# Design review: a minibinder against a Bilophila phage tail protein

The binder covered two areas of its target, a phage tail protein from Bilophila. One was an extended C-terminal segment offering backbone hydrogen bonds and exposed hydrophobic side chains. The other was a charged patch rich in acidic residues. All structures and binding outcomes here were computational estimates, and none was measured.

Target: MLKLTALVEHIMSVTGVEREKVSAFVDQGEILLTGRNIGHGIEVCLFKYDGVISIERYAGDGLFLTALVAAWLQDHDDRRDGLKDPEIDIEINDFETSDVELAVEFEEPIDVVPDESGQLEFDGRRWSVAPVPVCAVERITGMTGRIKP

Starting binder: SPPMTIDDFLDKVVGVSIAEFLEIFMRMVRQIIDQYPDSSLKYVMIVLRNLKRNSERTGIYVEAEFPSRDILVINFRNRDGDEAEVVLTLEPKQ

A model of the two together, with the target as the first chain:
């Protein structure tokens, strides 16, 4: 499941917006080839993309929606260094509803794990795509600093 | 003790030498680790984002990268071209 999908599910869960009023798509997806061994499998690429979320006739507070998205990203996507901050456009329809467009840049690894039944063939072996990681807290266990010559 | 606020940190590093900046930054990180031992990366990333947004004010320019999933390398440069590096080791995700 893409990070975009996780964000959409979070918005719907908290705001109660009907599925029929929400659309999302991946724009300008880039496949950055890496081939990095990660111990339990291989990262075949980094997938960098713009996630676009549209909410039709949103009846809630636009400030709350902005805060909801900002809070979720800081809690669940803390490796965003080098990515653009989210953009939100709110077009007021009437006193009670707005049309909302949200653009969030994401970058996420695509990992494959060994799987004899997998549909993916790579490097003479068979693999399956690993599940998207659940958001996990990360801790710093060491630090060194130096002045560069 | 709790980390200083972002605004206090930014004020403290305006115009300082790269060696002074490194000392202040590493102290901030140690305070973050003490206060938020299980989520310390989150708060360091918040500090880094605020440094990047305030590079004109502070004279400190930041670049960060993850060469592996458990290593964060942060490079600092001042207007004079003096450079410092901080390397953070991270606990792998479980």

In the starting model, the binder's third strand paired with target residues R139 to K148, and its second helix covered target I140, M143 and I147. Its third helix and the loop carrying F66 and R69 faced the charged patch. Each mutant was compared with its parent, the best design up to that point.

## 1. D38E

D38E was predicted to leave binding about as tight as before. The longer acid lost this loop position's salt bridge to target R139, while binder R49 gained a hydrogen bond to target Q74. The bridge may have been dispensable, or its loss offset. The edit was not kept.

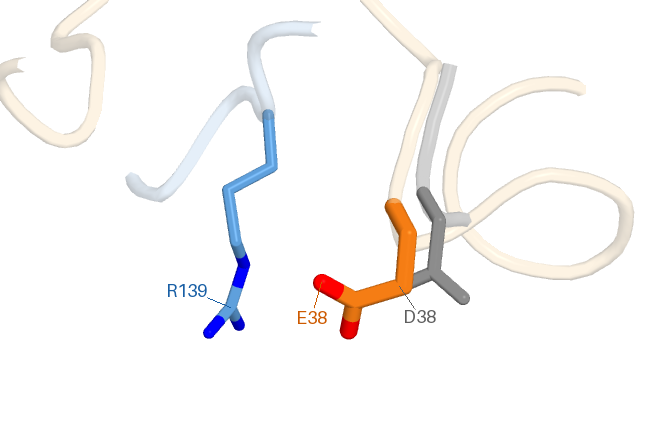
D38E beside target R139, with the old side chain gray, the new one orange and the target blue. The close-ups each come from a single predicted structure, whose polar contacts are dashed; the text follows the consensus of the predictions, so the two can differ.

## 2. K52Y+T89D

Against the target, the K52Y+T89D form was modelled on a par with the parent. In the third helix, tyrosine gave up the salt bridge to target D81. Strand residue 89 still bonded to target T141 and G142 through its backbone, which probably explained its tolerance. Binder R69 also lost contact with target I38, E43 and P109. Neither edit was retained.

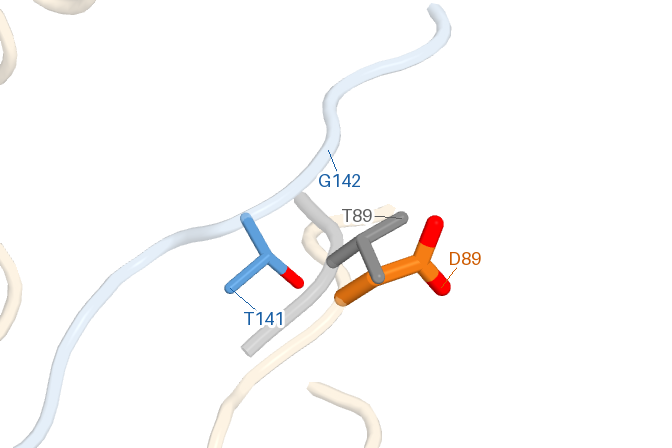
T89D with target T141 and G142.

## 3. R69Y+E83D

R69Y+E83D came next, giving a looser predicted binder than the parent. Loop residue R69 had rested against target I38 and P109 and formed salt bridges with target E43 and D111. Neutral tyrosine kept only the backbone bond to target R79. On the third strand, the shorter D83 stayed paired with target K148 but lost its salt bridge. Either loss could have mattered, and both edits were dropped.

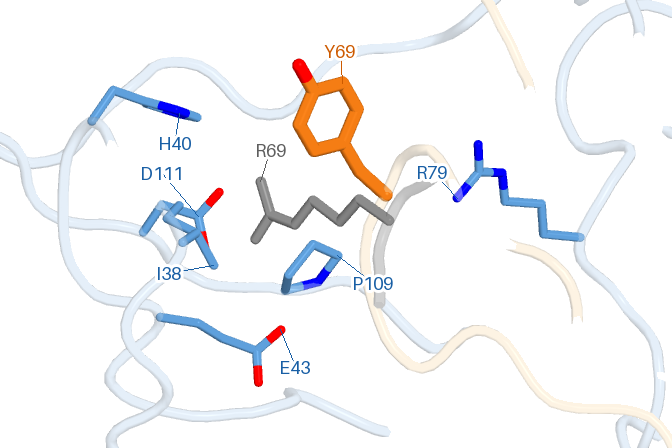
R69Y among target I38, E43, R79, P109 and D111.

## 4. K52M+R53Y

K52M+R53Y left the expected affinity roughly unchanged. Removing these third-helix charges broke the salt bridges to target D81 and D85. The binder shifted, losing its K42 bridge to target D75 among other contacts, but gaining a backbone bond from E91 to target E138. Such gains may have balanced the losses. The parent stood.

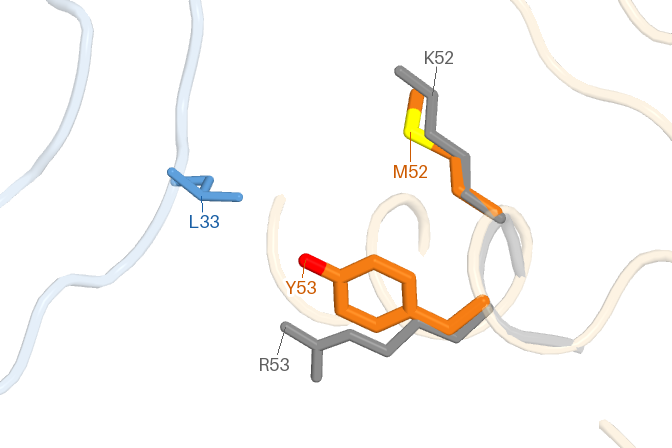
K52M+R53Y with target L33, the old binder overlaid on the new pose.

## 5. M28F+F66W

The M28F+F66W form outperformed the parent in predicted binding. Like phenylalanine, tryptophan at loop position 66 lay against target R79, but it also hydrogen-bonded to target D81, as its ring NH allows. Position 28, in the second helix, had no lasting target contact either way. Binder R49 gained a bond to target Q74, while binder K52 lost its bridge to target D81. The contacts pointed toward W66, though this mutant could not separate the edits. Both went into the new parent.

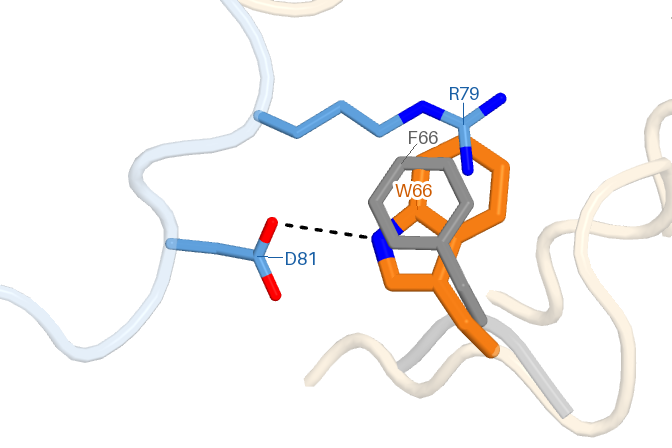
F66W with target R79 and D81.

## 6. A19L+K42N

With A19L+K42N, the result was a looser computed binder. L19 settled against target I147, but binder I18 lost that contact. In the third helix, short, neutral N42 could not maintain the salt bridge to target D75, and the pose moved. The lost charge was a plausible cause, although A19L might have contributed. Both were discarded.

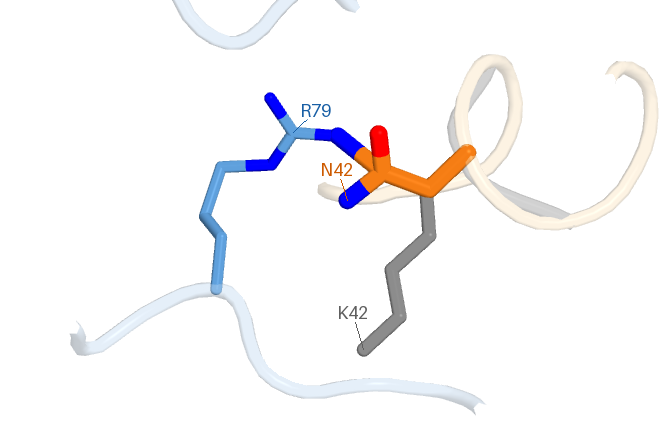
K42N with target R79, the old binder overlaid on the new pose.

## 7. S40H+R49Y

S40H+R49Y, both in the third helix, was predicted to loosen binding. H40 preserved serine's bonds to target E138 and I140, whereas Y49 lost the bond to target Q74. The binder moved, separating its K42 from target D75 and its V44 from target I140. The bulky rings may have unseated the helix, and neither was kept.

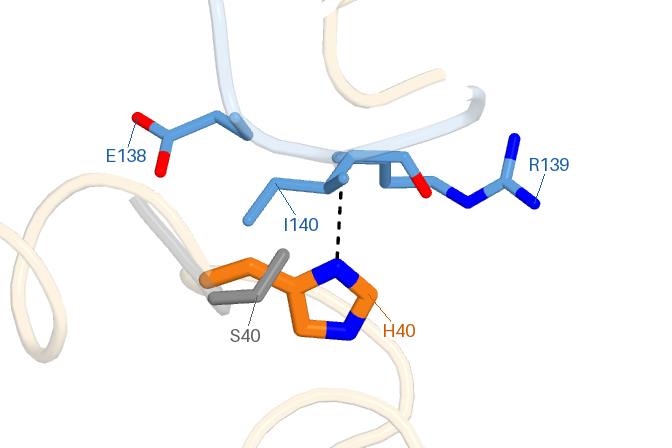
S40H with target E138, R139 and I140, the old binder overlaid on the new pose.

## 8. I18V+R69P

Against the target, the I18V+R69P form was modelled as far worse than the parent. V18, in the second helix, still touched target I147. P69 kept the backbone bond to target R79 but lost arginine's packing and its bridges to target E43 and D111. That shared loss could explain both mutants at position 69, with proline perhaps also straining the loop, though neither tested the position alone. The pair was rejected.

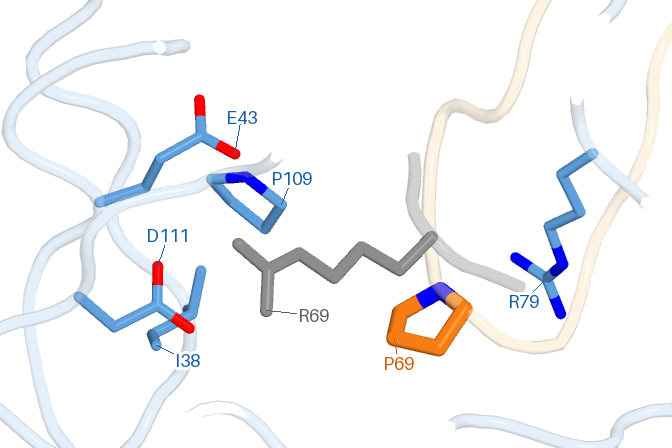
R69P among target I38, E43, R79, P109 and D111.

## 9. K42H

K42H was evaluated alone, and predicted binding was weaker. Histidine, shorter than lysine and mostly uncharged, lost the bridge to target D75 and found no stable partner. The pose shifted, and binder W66 came away from target R79. Together with the earlier asparagine, this suggested that the position needed reach and positive charge. Lysine stayed.

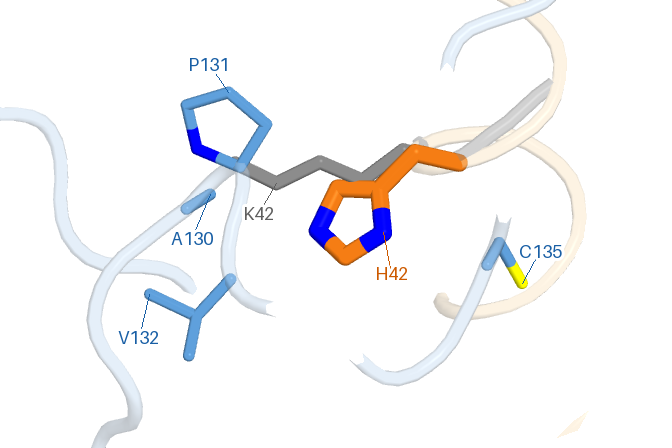
K42H with target A130, P131, V132 and C135, the old binder overlaid on the new pose.

## 10. W66M

W66M was expected to leave the binder holding less tightly. Methionine still lay against target R79 but, like the original phenylalanine, could not donate a hydrogen bond to target D81. Binder K52 regained its bridge there, while binder R49 lost target Q74. This single edit supported a contribution from tryptophan, which was retained.

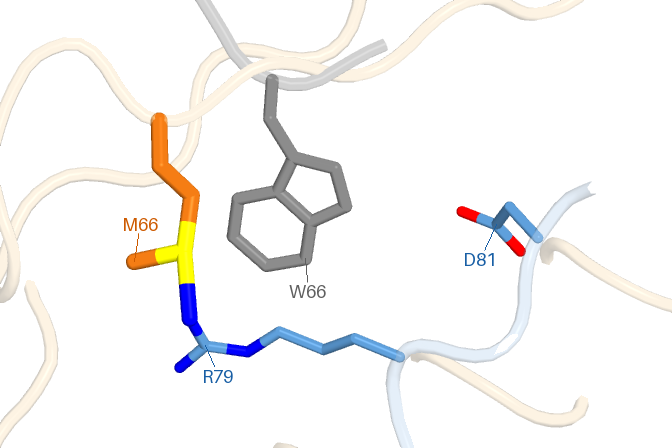
W66M with target R79 and D81.

## 11. E91K

The E91K form roughly matched the parent in computed binding. Reversing the charge just beyond the third strand removed a salt bridge to target R139, but backbone bonding and packing with that residue survived. Those contacts seemed to matter more than charge. The edit was not adopted.

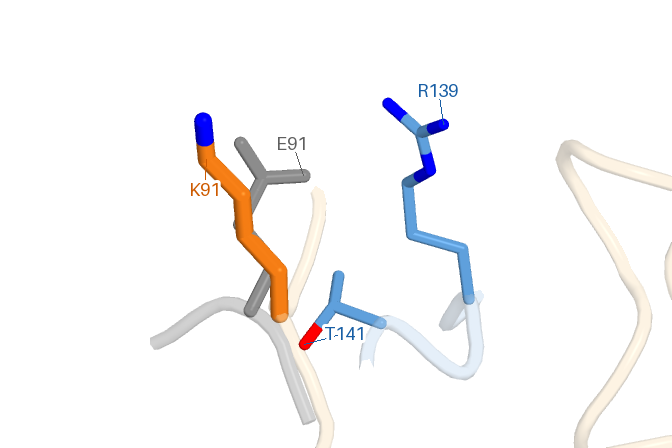
E91K with target R139 and T141.

## 12. R30H+E85Q

R30H+E85Q yielded a binder predicted to be about as tight as the parent. H30, in the second helix, still covered target M143. Strand residue Q85 kept its backbone pairing and replaced the salt bridge to target R146 with a hydrogen bond, apparently an adequate substitute. Binder N75 lost its bond to target K148. The parent was unchanged.

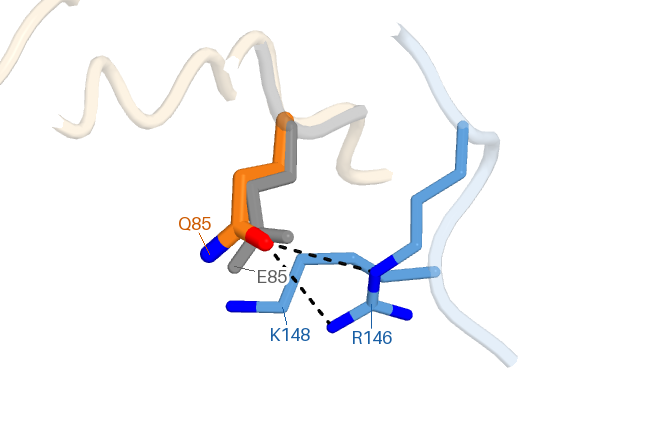
E85Q with target R146 and K148.

## 13. D38N

D38N left modelled binding much as it was. In this parent, D38 only grazed target V137, E138 and R139, and asparagine did likewise. As with glutamate earlier, the exact side chain seemed unimportant here. Aspartate remained.

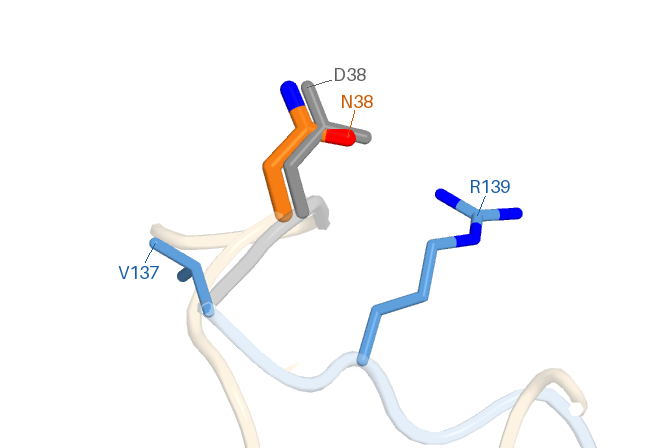
D38N with target V137 and R139.

## 14. S39N+L41Y

The S39N+L41Y form fell far below the parent in predicted binding. Loop residue 39 stayed at the fringe of the interface. Y41, in the third helix, kept its backbone bond to target E138 and also reached target D78. Binder M45 lost target D81, and binder R69 lost target I38. These modest changes did not explain so large a drop. Both edits were discarded.

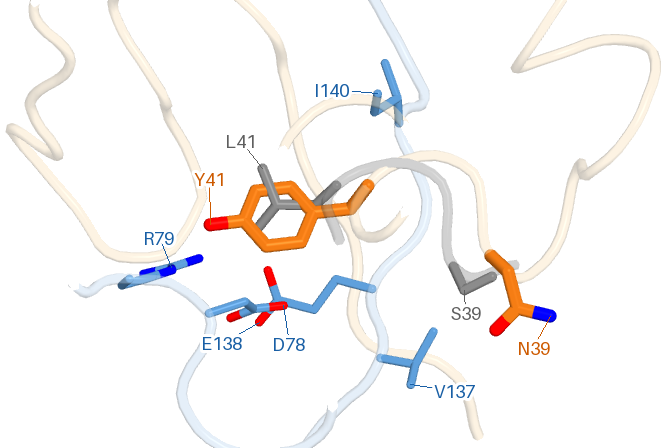
S39N+L41Y with target D78, R79, V137, E138 and I140.

## 15. S40I+V86T

Evaluating S40I+V86T gave a looser predicted binder. Isoleucine lacked the hydroxyl that had bonded to the backbone of target I140, and binder positions 40 and 41 both lost backbone bonds to target E138. Strand residue T86 still met target M143, but brought a polar group to a hydrophobic contact. Both mutants at position 40 suggested a preference for a small residue, though neither isolated it. The pair was dropped.

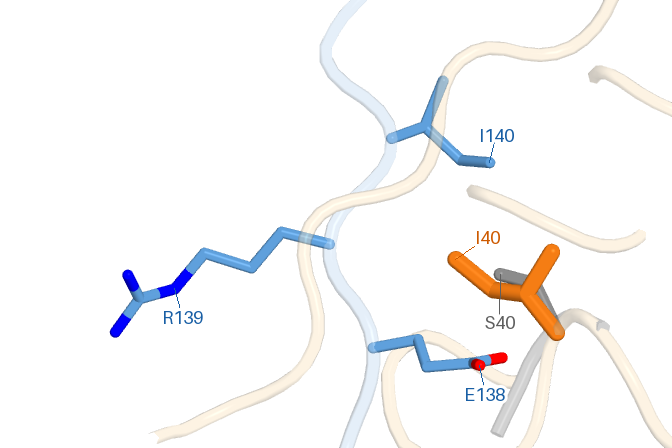
S40I with target E138, R139 and I140.

## 16. A64L

A64L was predicted to tighten binding. On the first strand, alanine had scarcely reached target D81, whereas leucine rested against it. No other contact changed, so the larger side chain probably filled spare room beside the aspartate. This mutant became the parent.

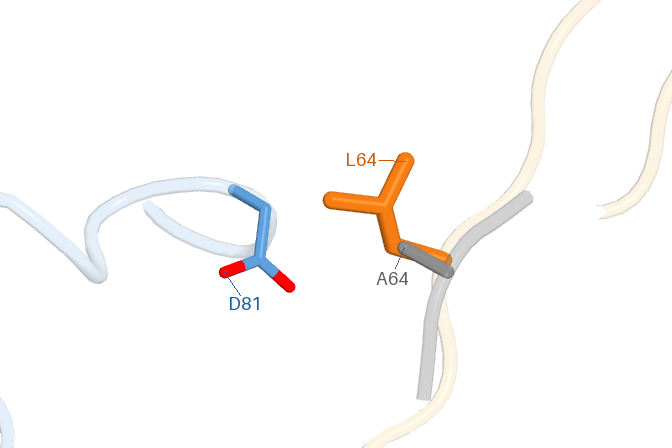
A64L with target D81.

## 17. I33V

Against the target, the I33V form was computed to be level with the parent. Valine preserved the second helix's hydrophobic contact with target I140, so the missing carbon appeared dispensable. The edit was not carried forward.

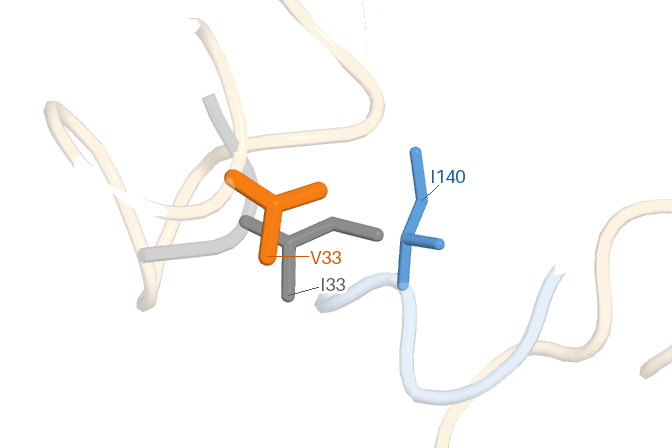
I33V with target I140.

## The resulting design and the target's preferences

The best design was M28F+F66W+A64L. It was predicted to bind far better than the start, and its interface was modelled with confidence.

Final binder: SPPMTIDDFLDKVVGVSIAEFLEIFMRFVRQIIDQYPDSSLKYVMIVLRNLKRNSERTGIYVELEWPSRDILVINFRNRDGDEAEVVLTLEPKQ

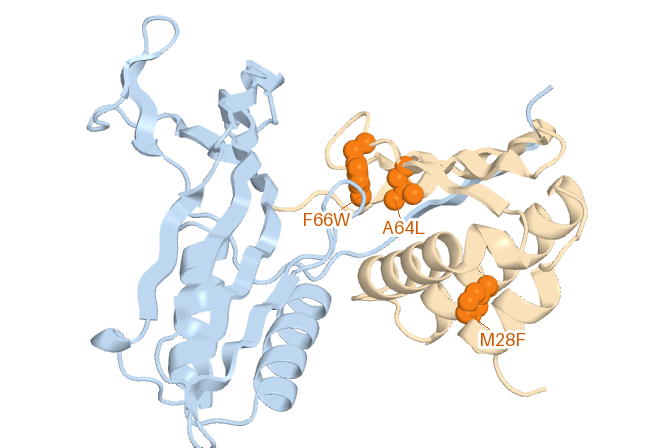
The final complex, with the target pale blue, the binder pale orange and side chains changed from the start as orange spheres.

The predictions favored a binder whose residues 83 to 91 paired with the target's C-terminal backbone, while hydrophobic L22, M26, V29, I33, V86 and L88 covered target I140, M143 and I147. Around target R79 and D81, they favored an aromatic hydrogen-bond donor at binder position 66 and leucine's bulk at 64. F28 was never tested alone.

Long, positive side chains appeared to suit binder position 42, facing target D75, and position 69, facing target E43 and D111. Charge seemed less important at binder positions 38, 52, 53, 85 and 91. The predictions argued against removing the charge at 42 or 69, replacing W66, or enlarging binder residues 39 to 41, although the evidence for 69 and for 39 to 41 came only from paired edits.